User: The DUF6922 domain-containing protein, from bacteria, offers a mostly helical site where aromatic and aliphatic side chains lie among charged ones. How can a minibinder cover the greasy parts without stranding polar groups away from water?

Target: MAILIKKIGGREYAYLAYRQGKKVVHKYLGPASNPQVMQKMRETAEGKEVPDKFLSLFWDTAPSSIDLKTNSRYVIERVLEIGGLDAVQWLQRIYPTKIIIEICNTSRKISHKSKNFWRIWFGYTY

Starting binder, 75 residues: DYEQMLLDLDLLIIIVKQKNVSKKKRKKAIKKIKKLKKEAKKQMKLNPNDPKAISEFGIYVNNQLKDIFDMLLEQ

Structure prediction before any mutation:
Amino acid sequence: MAILIKKIGGREYAYLAYRQGKKVVHKYLGPASNPQVMQKMRETAEGKEVPDKFLSLFWDTAPSSIDLKTNSRYVIERVLEIGGLDAVQWLQRIYPTKIIIEICNTSRKISHKSKNFWRIWFGYTY
Amino acid sequence: DYEQMLLDLDLLIIIVKQKNVSKKKRKKAIKKIKKLKKEAKKQMKLNPNDPKAISEFGIYVNNQLKDIFDMLLEQ
Repeated sequence: MAILIKKIGGREYAYLAYRQGKKVVHKYLGPASNPQVMQKMRETAEGKEVPDKFLSLFWDTAPSSIDLKTNSRYVIERVLEIGGLDAVQWLQRIYPTKIIIEICNTSRKISHKSKNFWRIWFGYTY
Repeated sequence: DYEQMLLDLDLLIIIVKQKNVSKKKRKKAIKKIKKLKKEAKKQMKLNPNDPKAISEFGIYVNNQLKDIFDMLLEQ
């Protein structure tokens, strides 16, 4: 899912783009100047927040202080080191798998045991 | 949830069968993963809708899997 902004006649219009089978569907949300449309864009701009079921992985950090965009390396490293398969599948919904693999290969904060397991897993599922 | 966990464990058994390691290591790893499957089925009966129990068991399973694959790839 992604937010698409179209400029028509100097105005901006927001659409939600998502896959339905082999087609990409655009659902009109409204003018980008509308506060309710802005709120919907924030709600549909995927993983802004760590899901409640994974908050225990970040026990040392206030949830409101985790920015999934600017703190992406920290989030990925924590999940790879102490998270389960469901947490890694969540990561793959919000980060490109190529980036997750790159961090797995290069990070000094991820144990050899965790690197071995995730390399095998991604080798079969990516 | 437990159903997805059981499917993931079945896939991991397939992965182990394809690894180029000794037959002894493959058999040992598969036995351990099958034991985790039995434990997961038991947990499903005991705590079918307890999100905290599911999460804690998932962490336990993941730690066991990391140990299993560490043993499997040991030189």

Expert: Replacements can probe that, with each variant compared against the parent sequence, the best design so far. All structures and outcomes here are computed by a model, with no experimental check. Replaced residues always belong to the binder, and the residues they touch belong to the target.

User: Take K19→G and I59→L. K19, in a loop, rests against I120, while I59, in helix 3, only grazes I82.

Expert: This variant is expected to be a much weaker binder, and no reliable pose emerges. Glycine may loosen the loop as well as removing its contact, but the two replacements cannot be separated.

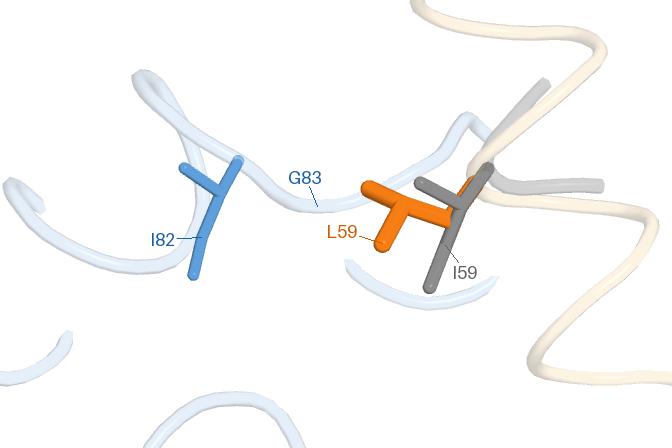
I59→L beside target I82 and G83, with the old side chain gray, the new one orange and target residues blue. Only one of the repeated predictions is pictured each time, with dashes for its possible hydrogen bonds; a bond that most other predictions lack is treated as absent in the text.

User: What about K19→F, L65→I and K66→W? In helix 3, L65 touches F117, and K66 hydrogen-bonds to S114 and the backbone of L80 and E81.

Expert: A far weaker binder is expected, with no trustworthy placement. Tryptophan probably cannot reproduce the bonds of lysine's amino group, though either other replacement could contribute.

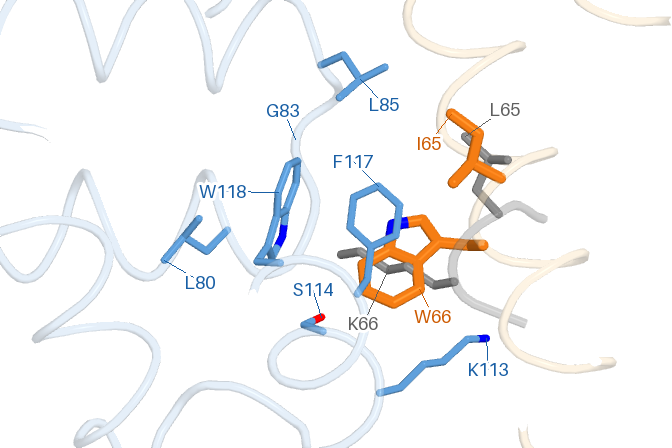
K66→W and L65→I near target L80, S114 and F117.

User: And E56→Q with L73→E, both in helix 3? E56 has no lasting contact, and L73 lies against N116 and I120.

Expert: The pair is expected to make a stronger binder and becomes the parent sequence. Q56 hydrogen-bonds to target S56, E73 keeps the N116 contact, and binder F69 gains a backbone hydrogen bond to N116. This edge may suit a polar residue.

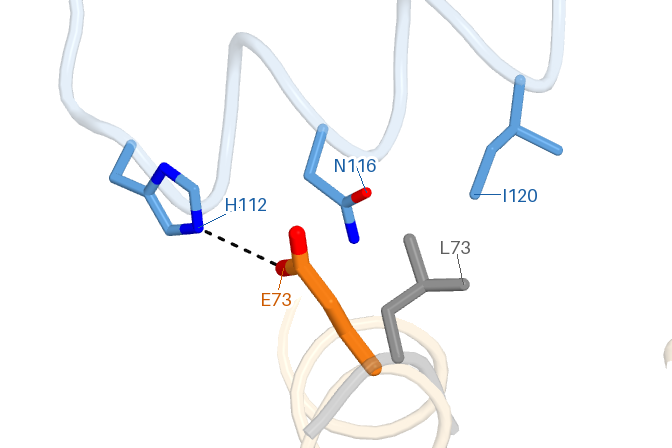
L73→E with target H112, N116 and I120.

User: How do L12→M and D67→H fare? L12, in helix 1, meets F117 and W121, while D67, in helix 3, forms a salt bridge with K113.

Expert: Together they are expected to give a much weaker binder. M12 keeps both aromatic partners, but H67 hardly reaches K113, and binder I59 loses a contact with L57. The missing charge pair is a plausible cause.

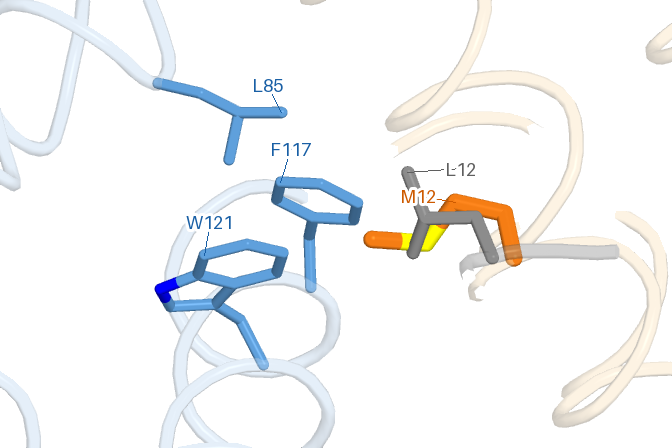
L12→M with target L85, F117 and W121.

User: Consider Q4→F, L65→Q and F69→Y. Q4 brushes Q89 from helix 1, L65 touches F117, and F69 covers F117 and I120.

Expert: The expectation is a far weaker binder, without a dependable pose. The replacements at 65 and 69 both bring polar groups to a greasy patch, where shedding water is probably costly.

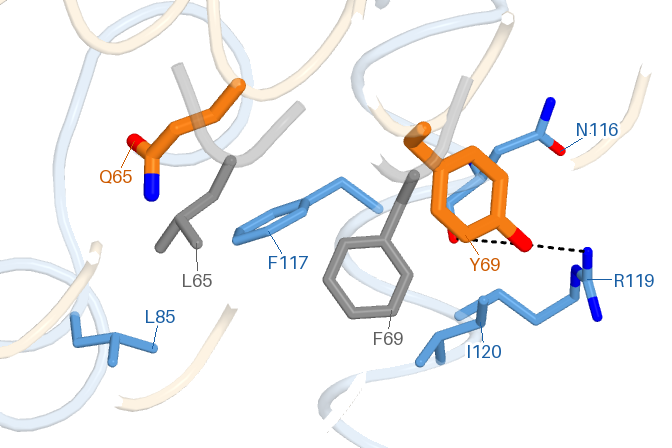
F69→Y and L65→Q near target N116, F117 and I120.

User: What of L11→K, I15→V and E73→L? In helix 1, L11 sits on W121 and I15 on Y124; E73 touches N116.

Expert: That is expected to be a weaker binder. K11 moves to Y124, V15 stays on Y124, and L73 contacts I120. Uncovering W121 may hurt, as may undoing the earlier change at 73.

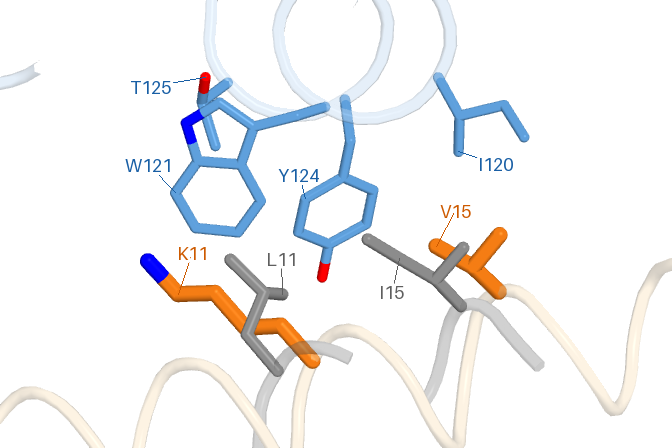
I15→V and L11→K near target W121 and Y124.

User: Suppose I15→V comes with I59→A. I15 touches Y124, and I59 now lies against L57.

Expert: An equally strong binder is expected, roughly, so the parent sequence stays. V15 retains Y124, A59 skims I82, G83 and G84, and binder S55 picks up F54. Valine seems tolerable at 15, pointing to the other replacements in the previous variant.

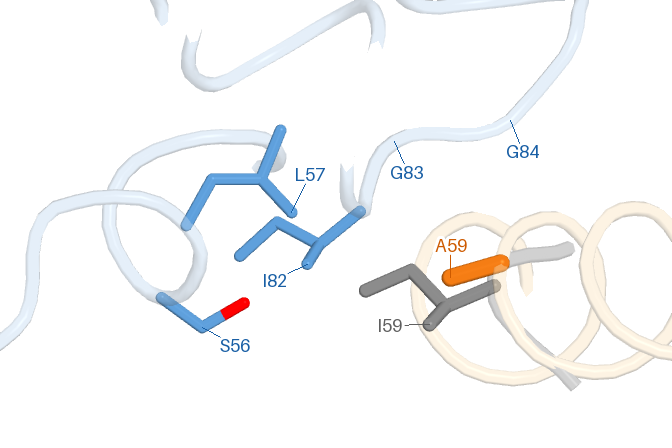
I59→A near target L57, I82, G83 and G84.

User: Next, L12→Y, N62→L and K66→Y? L12 contacts F117 and W121, and K66 bonds to L80, E81 and S114. N62, in helix 3, hydrogen-bonds to the G83 backbone and touches G84 and W118.

Expert: This is expected to be a much weaker binder, and the model finds no convincing pose. Two added rings might crowd the interface while polar bonds are disrupted, but no single cause stands out.

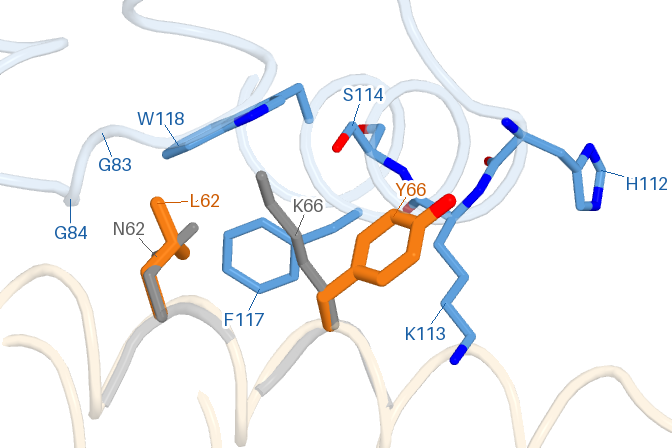
K66→Y and N62→L, laid onto the parent's pose, near target G83, S114 and W118.

User: And N62→V, N63→S and M71→F? Of these helix 3 residues, only N62 steadily engages the target, at G83, G84 and W118.

Expert: A stronger binder is expected, and this is the new parent sequence. V62 gives up the hydrogen bond but nestles against G84, L85, F117 and W118. Binder S55 gains a bond to D86, and I59 reaches G83. Valine plausibly suits this nonpolar hollow, though S63 and F71, still without steady contacts, could help indirectly.

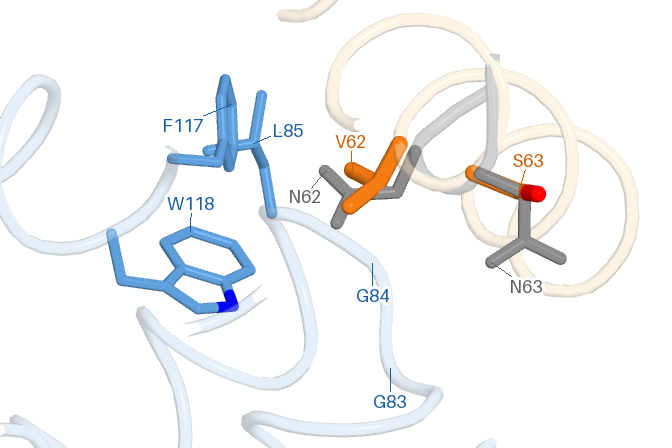
N62→V and N63→S near target G84, L85, F117 and W118.

User: What happens with L12→F and P51→E? L12 rests on F117 and W121, and P51, in helix 3, just skims K53.

Expert: The variant is expected to be about as strong a binder, and is not kept. F12 holds both partners, and E51 remains marginal. Binder I15 gains I120, while L11 loses W121 and V62 loses L85, so the ring seems merely to redistribute the packing.

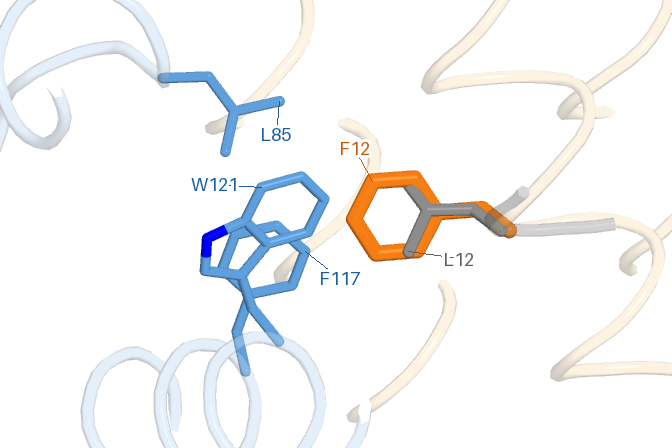
L12→F with target L85, F117 and W121.

User: How about N20→K and Q56→E? N20 is a loop residue with no steady partner, and Q56 bonds to target S56.

Expert: Neither a stronger nor a weaker binder is expected, and the parent sequence stands. Neither new residue holds a contact, and the bond from binder S55 to D86 also goes. Both lost bonds appear dispensable, hinting that L73→E mattered more in the earlier pair.

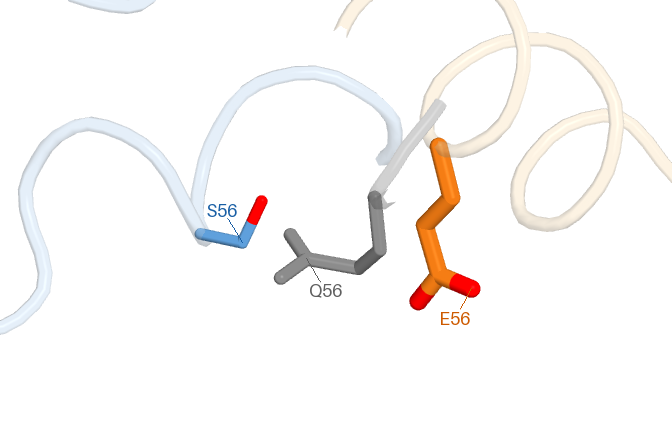
Q56→E beside target S56.

User: Now L11→K with K66→Y. L11 covers W121, and K66 runs along K113, F117 and W118 while bonding to L80, E81 and S114.

Expert: These are expected to yield a far weaker binder. K11 again shifts to Y124. Y66 keeps the backbone bonds and swaps its S114 bond for one to W118, while contacts from binder S55, Q56 and I59 drop away. A neutral hydroxyl may be a poor substitute for a charged amine near backbone carbonyls, although K11 is also suspect.

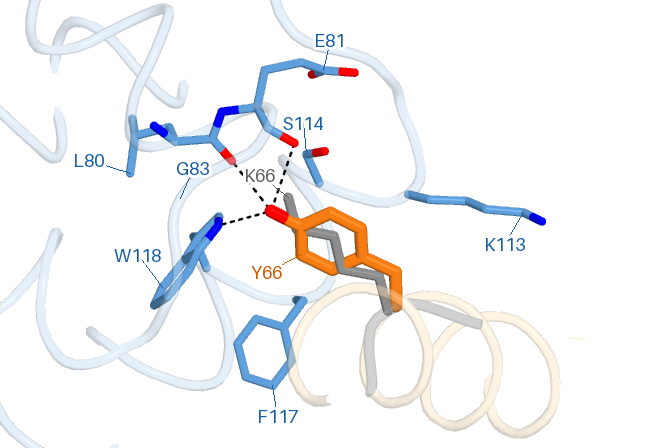
K66→Y near target L80, E81, S114 and W118.

User: What do D67→W and F69→Y do? D67 pairs with K113, and F69 lies on F117 and I120, with a backbone bond to N116.

Expert: They are expected to make it a much weaker binder. Y69 preserves those contacts, but W67 only leans on K113, and binder S55 loses D86. As with histidine, the salt bridge disappears, which suggests the charge matters; tyrosine's hydroxyl may add a penalty.

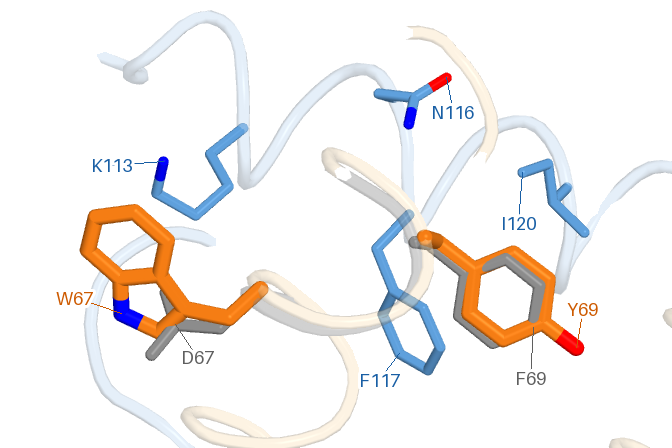
F69→Y and D67→W near target K113, F117 and I120.

User: And V62→K with K66→F? V62 fills the hollow by L85, F117 and W118, and K66 bonds to L80, E81 and S114.

Expert: Here a far weaker binder is expected. K62 bonds to the backbone of E81, I82 and G83 but abandons the nonpolar side chains, while F66 packs without hydrogen bonds. Binder D8 gains a bond to Q89, and S55, Q56 and I59 lose contacts. Moving the amine apparently cannot replace the original arrangement.

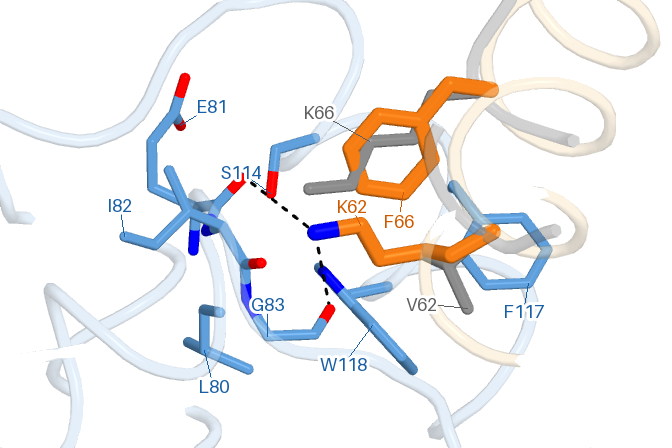
K66→F and V62→K near target E81, G83, F117 and W118.

User: Consider I59→F and E73→Q. I59 touches L57 and G83, while E73 now only brushes N116 and I120.

Expert: It is expected to be a comparable binder, leaving the parent sequence in place. F59 adds F54, binder S55 gains K53 and F54, and Q73 grazes H112 and N116. Extra packing here seems to buy little.

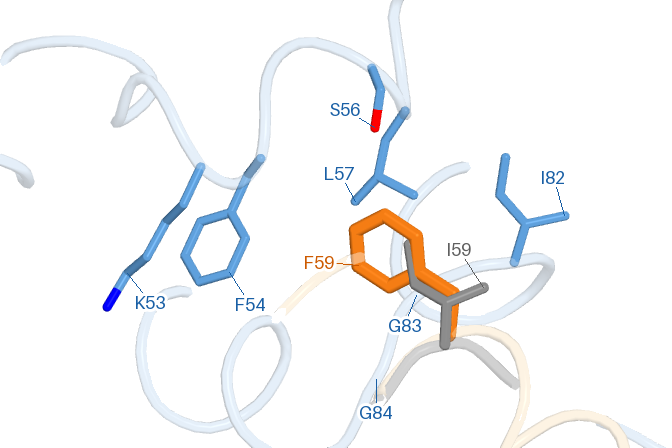
I59→F near target F54, L57 and G83.

User: What about L12→Q and V62→E? Both old residues touch F117, with L12 also on W121 and V62 on G84, L85 and W118.

Expert: A much weaker binder is the expectation, with no credible pose. Burying an amide and a carboxylate against this aromatic surface is probably unfavorable.

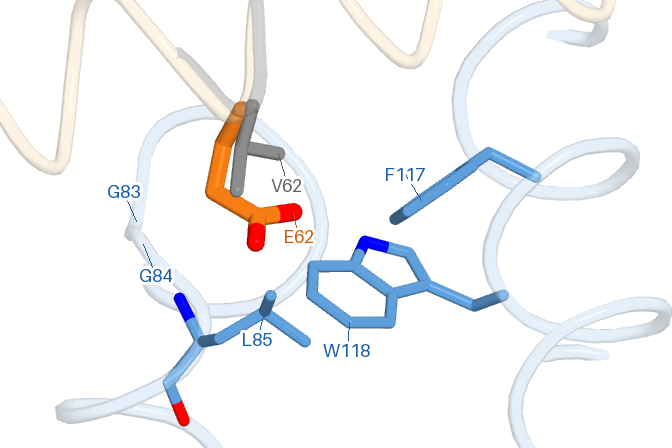
V62→E, laid onto the parent's pose, near target L85, F117 and W118.

User: Then L65→F with E73→I? L65 sits on F117, and E73 lightly touches N116 and I120.

Expert: This pair is expected to produce a far weaker binder. F65 still meets F117, and I73 rests on N116, so the contacts do not explain the drop. Crowding at 65 or exposed grease at 73 are possibilities.

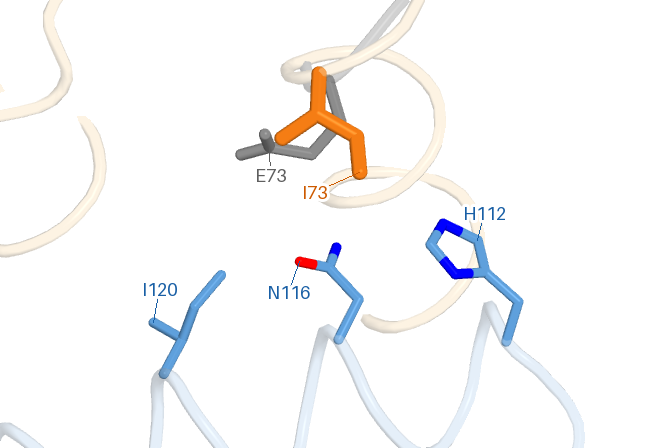
E73→I with target H112, N116 and I120.

User: How do V62→W and D70→N fare? V62 contacts G84, L85, F117 and W118, and D70, in helix 3, lies against K113.

Expert: The variant is expected to be a weaker binder. The pose shifts, with W62 gaining G83 but losing W118, while N70 stays on K113. Binder I15 and E73 gain contacts, and D8, S55 and Q56 lose some. Tryptophan may be too bulky, and removing a negative charge near K113 may also cost.

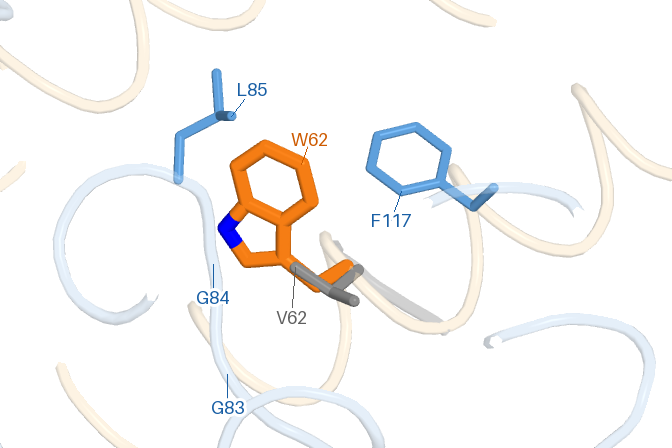
V62→W near target G83, G84, L85 and F117, with the parent laid onto the new pose.

User: And D1→S with I59→R? D1, at the chain's tip, has no steady contact, and I59 touches L57 and G83.

Expert: This is expected to be a stronger binder and takes over as the parent sequence. R59 keeps both contacts and hydrogen-bonds to target S56 and the I82 backbone, while binder Q56 loses its bond. Arginine probably combines a packing stem with a hydrogen-donating tip, though S1, still without a partner, may contribute.

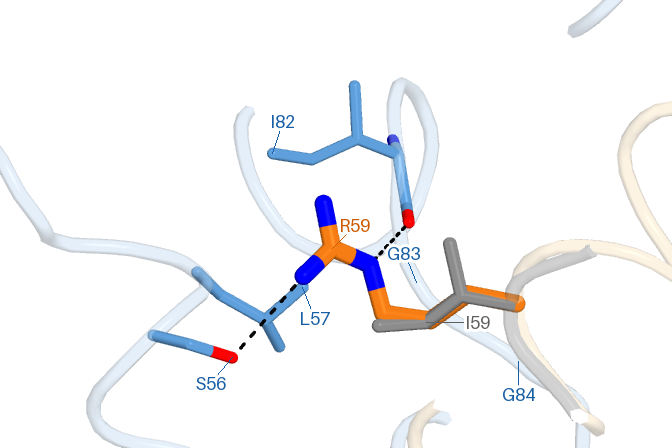
I59→R with target S56, L57, I82 and G83.

User: Which design comes out best, and what does this target want?

Expert: That last variant, which is expected to be a much stronger binder than the start and has a confidently modelled interface. It carries D1→S, E56→Q, I59→R, N62→V, N63→S, M71→F and L73→E.

Final binder: SYEQMLLDLDLLIIIVKQKNVSKKKRKKAIKKIKKLKKEAKKQMKLNPNDPKAISQFGRYVVSQLKDIFDFLEEQ

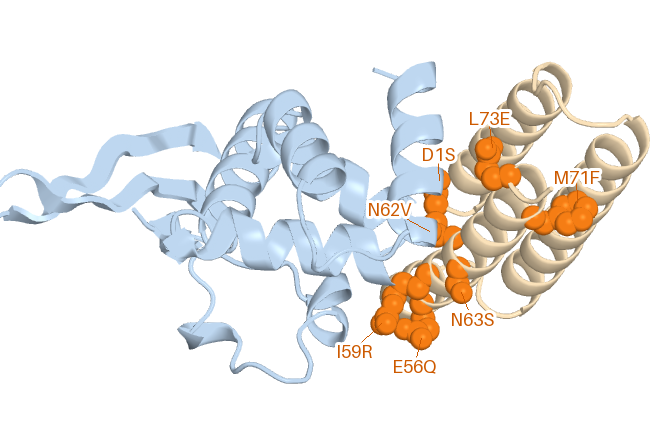
The final complex, with the target pale blue, the binder pale orange and side chains that differ from the start as orange spheres.

The predictions favor a nonpolar core from helices 1 and 3: binder L11, L12 and I15 over target W121 and Y124, and V62, L65 and F69 around target F117. Position 62 seems to suit a small branched side chain, while 12 tolerates phenylalanine and 15 valine.

Around that core, they favor lysine at 66 for the target's L80 and E81 backbone and S114, aspartate at 67 for target K113, arginine at 59 for target S56 and I82, and a polar residue at 73.

They disfavor aromatic rings at 66 or 67, charge or great bulk at 62, lysine at 11, and departures from L65 or F69. Since every variant combines replacements, these preferences remain inferences.